Scientist: The target is a polyhydroxyalkanoic acid system protein from Planctomycetia.

Target sequence: MPGFLTAVDHSLGQAEAQARVSTFLDQVQKQYQDMVSSWSGEWEENELNFELIAMNMKVTGVLEVTEDAVLVGGKIPFAMMMFKGRMENTMREELRKLLA

Starting minibinder: DEEAELAAEAAGHSPAVRRLHRKLLRAYRRLERRGKSAREIFRILLQIVEEEKERGPDLSPEEQQVIEQMRIVLSDGRAIRFFFPDEQ

In silico complex, binder last:
Amino acid sequence: MPGFLTAVDHSLGQAEAQARVSTFLDQVQKQYQDMVSSWSGEWEENELNFELIAMNMKVTGVLEVTEDAVLVGGKIPFAMMMFKGRMENTMREELRKLLA
Amino acid sequence: DEEAELAAEAAGHSPAVRRLHRKLLRAYRRLERRGKSAREIFRILLQIVEEEKERGPDLSPEEQQVIEQMRIVLSDGRAIRFFFPDEQ
């Protein structure tokens, strides 16, 4: 099953970083609402287990916020696998901007 | 290397699906190296998928579903925004 993994360092501390990530995910959901038919995600302390449905396909993963990093990993549909590296780079760039 | 890793993940699929995936990945990497736009990449990859659906051997329902998912991704104009957000 195709997977992805990205990690970004930060110096914000866990509480601030997690607040920024949570706000960012709300904004992303609004930005992509025309193509995302379903979103679910629950924080358990510093971990978010998420699932979204876009284009009738499921993406799942776990996002973890620590004192000095944000890590995100997950699974993508096989039909998207040719874009895995692009997705990882885009996610890394967005997180770097967010956590600067 | 990444191609070998992606090939291993594809091994859980039928030969027809694996062949198409390899063809798409090779084409994608070639187009990306040549600096083609996201729109050109999607258009060419979509042509490959559509040709496979039209000229491929009899495909099982499961194979047809995976190939149709590829077509949906490549034909959805919003997908460029999802995968190539810096271009739109």

Colleague: All structures and binding outcomes here are computed predictions, not measurements.

Scientist: What does L45→W + R81→W + F82→V do to the binder?

Colleague: Predicted affinity falls sharply. In the starting design, helix 5 uses R81 for a salt bridge to target D34 and F82 to pack against target Y32, M35 and M87, while L45 only grazes target F83. The mutant has no reliable modelled placement, so the cause is unclear. The start remains the running best.

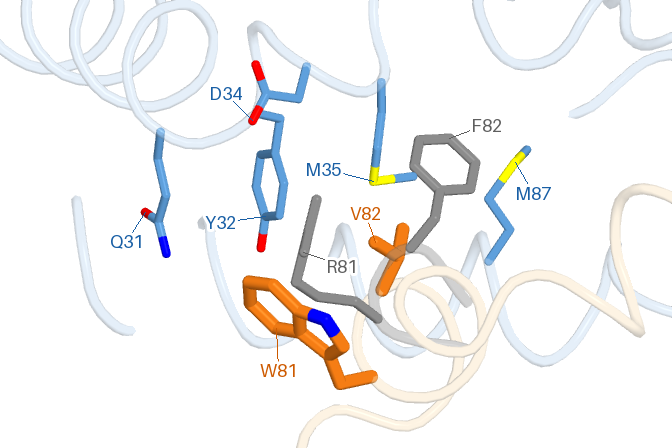
Binder F82→V and R81→W near target Y32, D34, M35 and M87, with old side chains gray, new ones orange and target residues blue. Dashes in these pictures mark polar contacts in a single prediction; the text follows the consensus of the predictions, so the two can differ.

Scientist: And R81→K + F82→I?

Colleague: That pair is expected to hurt. Lysine keeps the charge but loses the bridge to target D34 and hardly reaches Y32. Isoleucine holds target M35 but gives up Y32 and M87, and binder D86 loses its bridge to target R86. The shorter side chains may lack the reach, and neither is kept.

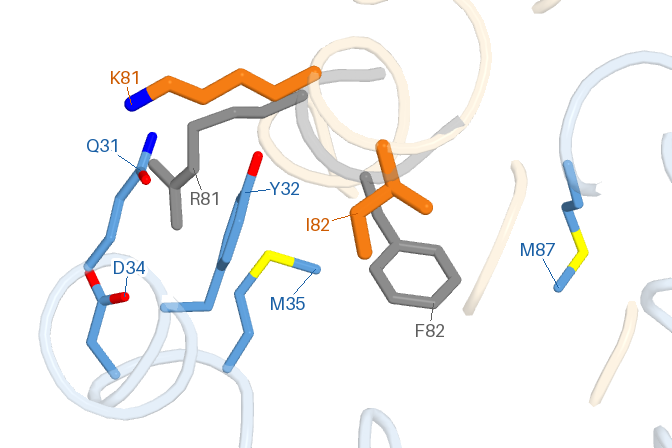
Binder F82→I and R81→K beside target Y32, D34, M35 and M87.

Scientist: How about H21→Y + F42→W + V73→Y?

Colleague: The mutant is predicted to bind more weakly and is set aside. On helix 2, Y21 adds target M82 to its neighbors F78 and M81. W42 still meets target F83, and helix 4's Y73 spreads from target M57 onto M55, M80 and F83. But binder L25 leaves target M82 and binder F84 leaves target F83, so the larger rings may displace existing packing.

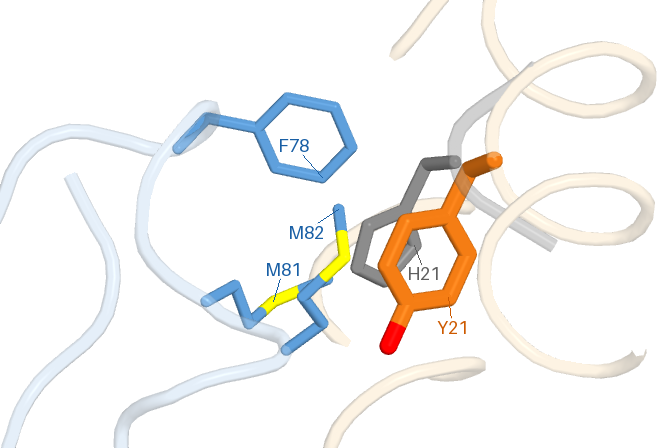
Binder H21→Y with target F78, M81 and M82.

Scientist: What happens with I72→R?

Colleague: Predicted affinity is essentially unchanged, so the running best stays. The helix 4 isoleucine only brushes target M55 and M57, and arginine finds no lasting partner. This position seems to contribute little here.

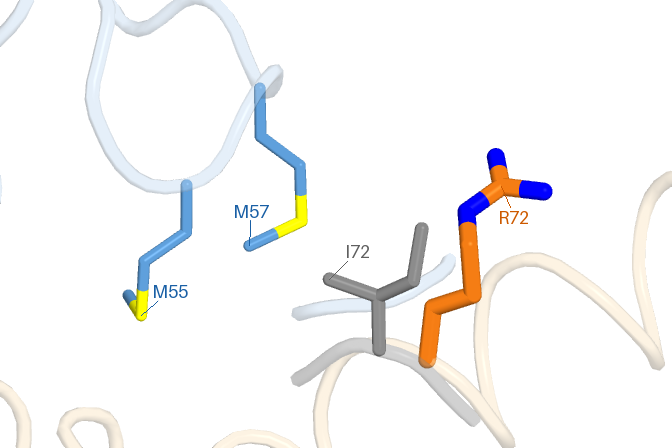
Binder I72→R near target M55 and M57.

Scientist: And F84→E?

Colleague: It is predicted to weaken binding greatly and is dropped. Binder F84, in the loop after helix 5, lies against target F83 and R86. Glutamate might seem a good partner for that arginine, but the mutant yields no dependable complex. A charge probably cannot replace the ring's broad packing surface.

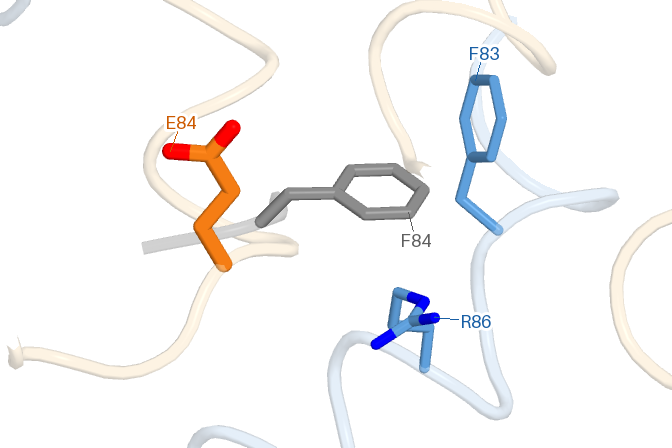
Binder F84→E beside target F83 and R86.

Scientist: What about E9→I + P85→L?

Colleague: Predicted affinity falls. On helix 1, I9 keeps target M81 and trades P2 for F78. In the terminal loop, L85 keeps target T90 and adds Y32. These contacts look reasonable and don't explain the decline. Neither substitution carries forward.

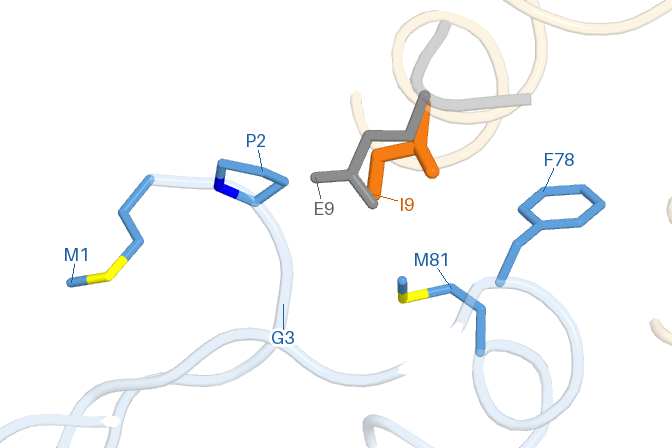
Binder E9→I among target P2, F78 and M81.

Scientist: How does Y28→L + G56→N + R78→G fare?

Colleague: It is predicted to strengthen binding and becomes the running best. On helix 2, L28 packs against target M82 as well as the F83 that tyrosine touched. Loop position 56 has no persistent target contact either way. G78 gives up arginine's hydrogen bond to the target D34 backbone and only skims M35, while binder I72 and V73 settle onto target M57 and M55, respectively. Leucine may suit its nonpolar neighbors, but the credit belongs to the set.

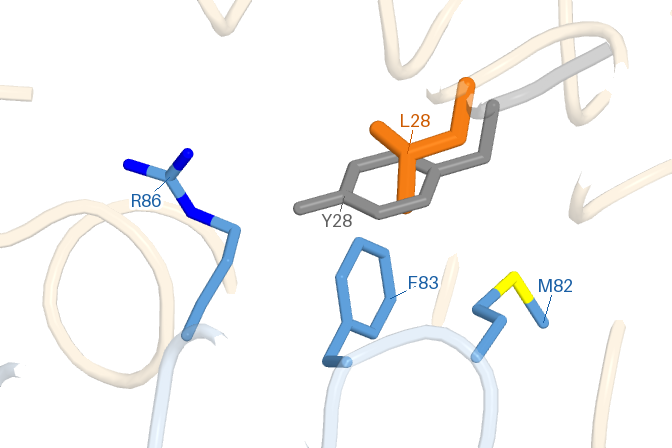
Binder Y28→L with target M82, F83 and R86.

Scientist: From that design, what does F83→Q do?

Colleague: It is expected to hurt badly, so phenylalanine stays. Binder F83 on helix 5 nestles among target M55, M80, F83 and M87, and its backbone hydrogen-bonds to target R86. With glutamine, no trustworthy binding arrangement emerges. A polar amide is probably a poor filling for this oily site.

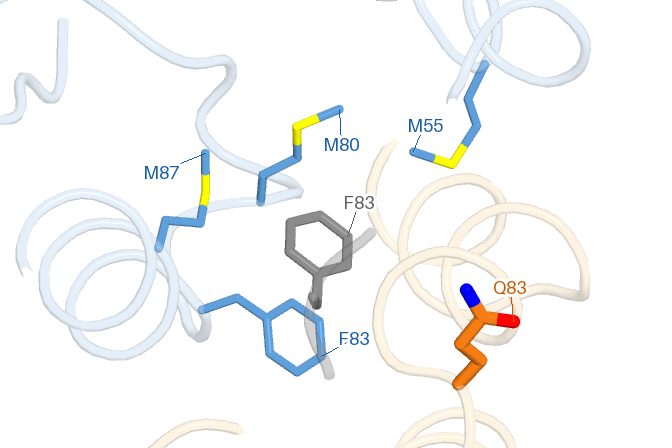
Binder F83→Q, laid onto the earlier design's pose, among target M55, M80, F83 and M87.

Scientist: And H21→D + F82→Y?

Colleague: Predicted affinity drops steeply, leaving the running best unchanged. Y82 extends from target M35 to Y32 and M87, but D21 retains only target M81, losing F78 and M82. Binder V17 and M70 also leave target F78. A carboxylate beside this nonpolar patch is a plausible culprit, though the tyrosine could contribute.

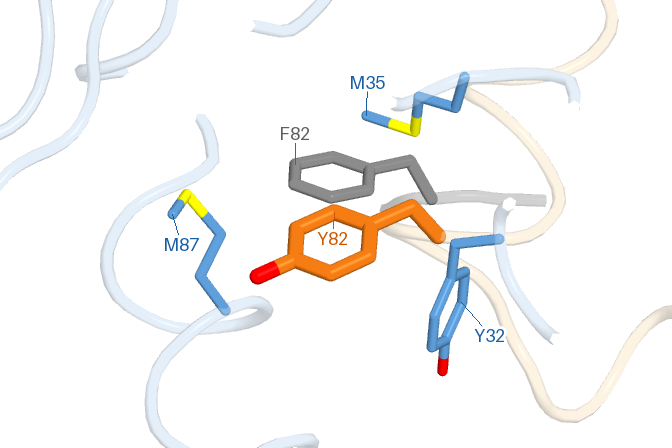
Binder F82→Y beside target Y32, M35 and M87.

Scientist: What does V73→Y do alone?

Colleague: It is predicted to weaken binding, so valine remains. Tyrosine leaves target M55, keeps M57, reaches P77, A79 and M80, and hydrogen-bonds to the target N56 backbone. Meanwhile, binder Q69 and I72 lose target M57, and binder M70 loses target F78. The ring seems to make its contacts at the expense of the rest of helix 4.

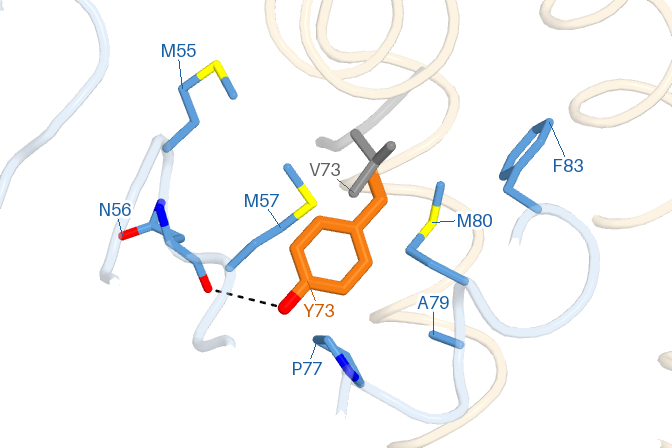
Binder V73→Y among target M55, N56, M57, P77, A79 and M80.

Scientist: How about E32→S + Q69→L + F84→D?

Colleague: This mutant is predicted to bind far more weakly and is discarded. In the running best, binder E32 on helix 2 bridges to target R86, Q69 rests on target M57, and F84 covers target F83 and R86. The new contacts can't be modelled with confidence. Aspartate at 84 echoes the earlier glutamate, but its share of the loss is unknown.

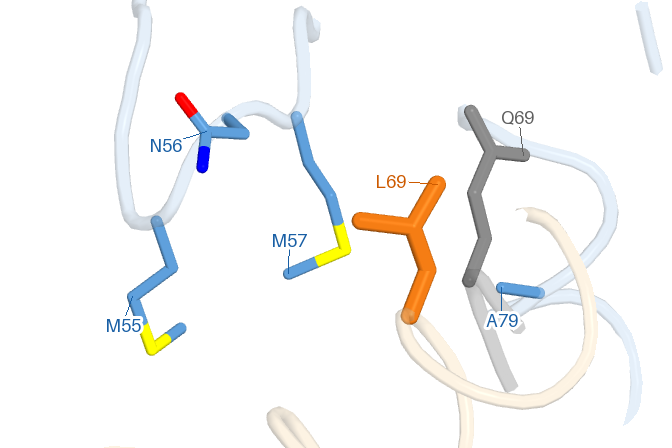
Binder Q69→L near target M55, N56, M57 and A79.

Scientist: And H13→Y + L28→Y?

Colleague: Predicted affinity falls, and both are left behind. Y13, in the loop after helix 1, touches target F78 as histidine did. Y28 meets target M82 and F83 as leucine did, while binder H21 slips off target M82. The result fits a preference for leucine at 28, but doesn't isolate it, and the contacts explain little.

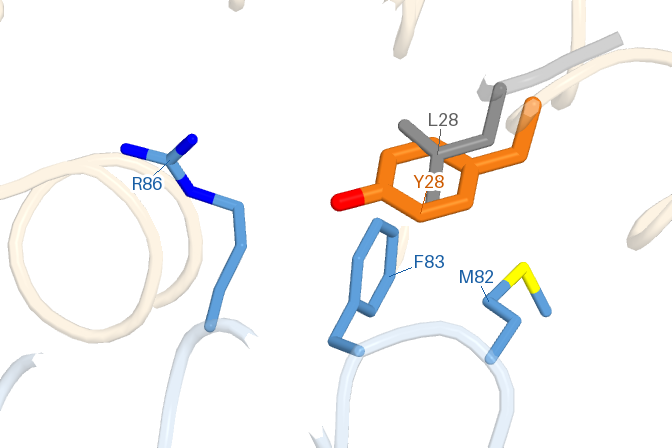
Binder L28→Y with target M82, F83 and R86.

Scientist: What comes of L24→W + L25→V + V73→F?

Colleague: The combination is expected to hurt severely and isn't kept. Binder positions 24 and 25 both still touch target M82. F73 adds target A79, M80 and F83 to M55 and M57, but its helix neighbors M70, I72 and L74 lose target F78, M57 and F83, respectively. As with tyrosine, a ring at 73 may crowd the interface, although the helix 2 substitutions could matter too.

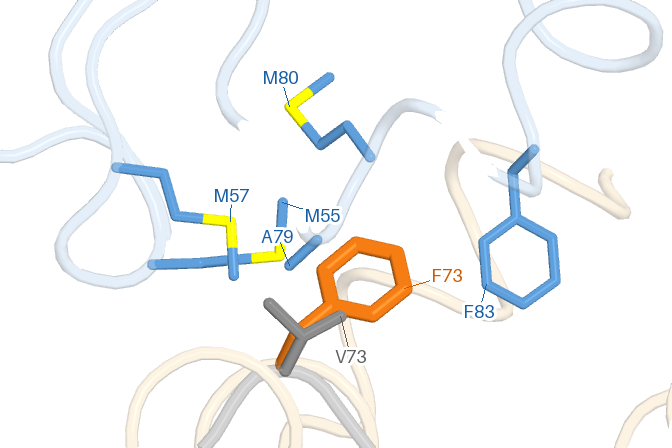
Binder V73→F among target M55, M57, A79, M80 and F83.

Scientist: What about Q69→N + D76→N?

Colleague: Predicted affinity rises, making this the running best. N69 stays against target M57. In the loop after helix 4, N76 keeps target M55 and gains a hydrogen bond to the target D34 backbone. Binder I72 and V73 move from target M57 onto target M55 and F83, respectively, and binder F82 gains a backbone hydrogen bond to target T90. Asparagine can donate a hydrogen bond where aspartate cannot, and removes a negative charge near target D34. That may explain the gain, though neither substitution is tested alone.

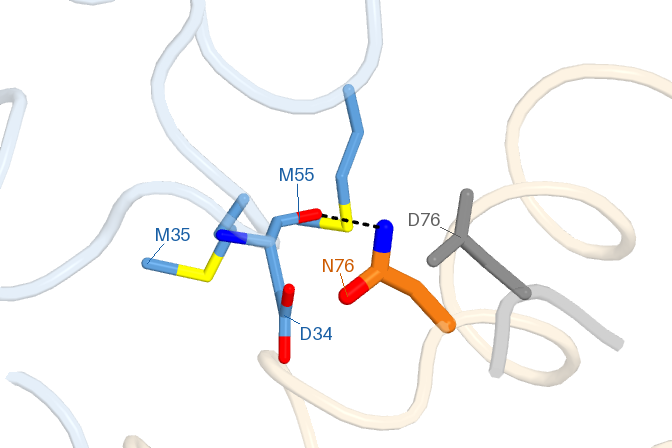
Binder D76→N beside target D34, M35 and M55.

Scientist: On that background, what does F84→Y do?

Colleague: The mutant is predicted to bind more tightly and takes over as the running best. Tyrosine preserves the packing on target F83 and R86 and adds a hydrogen bond to R86. Unlike the acidic replacements, it offers the arginine a polar partner while keeping the ring, which probably accounts for the difference.

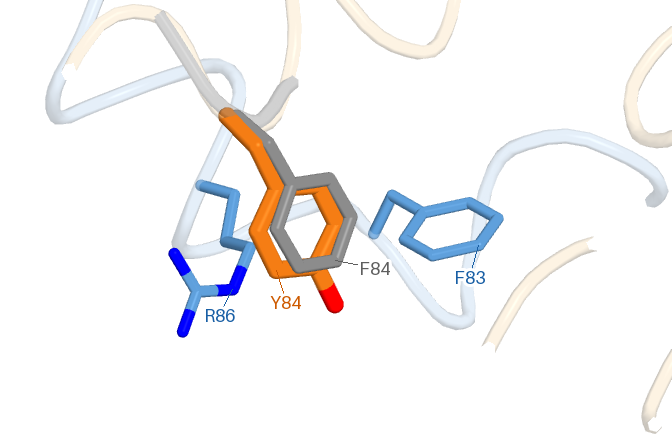
Binder F84→Y with target F83 and R86.

Scientist: And E9→N + A10→S + E32→L?

Colleague: Predicted affinity plunges, so the running best stands. Beforehand, binder E9 packs against target P2 and M81, A10 against target F78, and E32 pairs with target R86. The mutant has no convincing docked structure. Losing that salt bridge or putting serine against a nonpolar ring could each be costly, but the effects can't be separated.

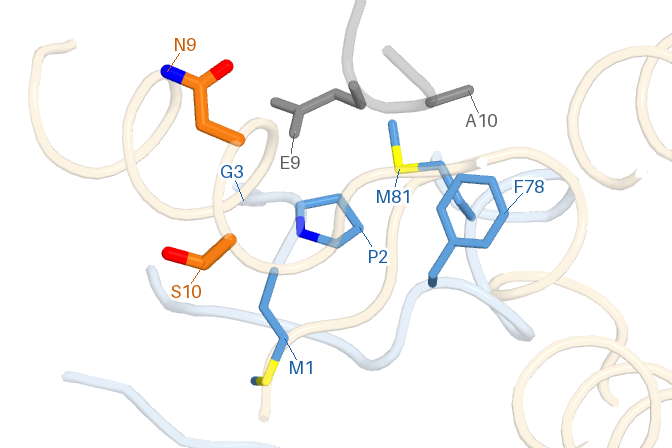
Binder E9→N and A10→S, laid onto the earlier design's pose, near target P2, F78 and M81.

Scientist: Which design is best overall?

Colleague: The one carrying Y28→L + G56→N + Q69→N + D76→N + R78→G + F84→Y. It has a confidently modelled interface and is predicted to bind far more tightly than the start.

Final sequence: DEEAELAAEAAGHSPAVRRLHRKLLRALRRLERRGKSAREIFRILLQIVEEEKERNPDLSPEEQQVIENMRIVLSNGGAIRFFYPDEQ

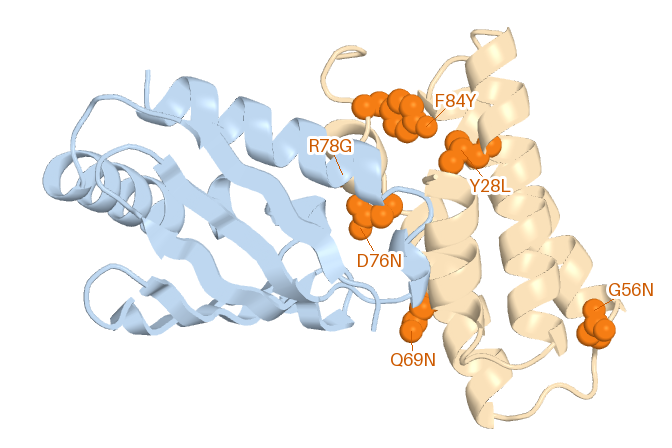
The whole final complex, with the target pale blue, the binder pale orange and side chains that differ from the start as orange spheres.

Scientist: So what does this target want from a binder?

Colleague: The predictions favor close nonpolar packing on its methionines and phenylalanines, with polar partners at the edges. The clearest preferences are at binder 83, where phenylalanine fits against target F83 and M87, and at 84, where tyrosine both covers and hydrogen-bonds to target R86. Valine is favored over a bulky ring at 73.

Other preferences come from combined substitutions and are less certain. They include binder leucines at 24, 25 and 28 around target M82, and A10, H13 and H21 against target F78. They also include binder F82 against target Y32, M35 and M87, N76 and R81 facing target D34, and E32 pairing with target R86.

The predictions argue against a polar amide at binder 83, acids at 84 and probably 21, and aromatic rings at 73. Extra contacts from a larger side chain are not expected to help when its neighbors lose theirs.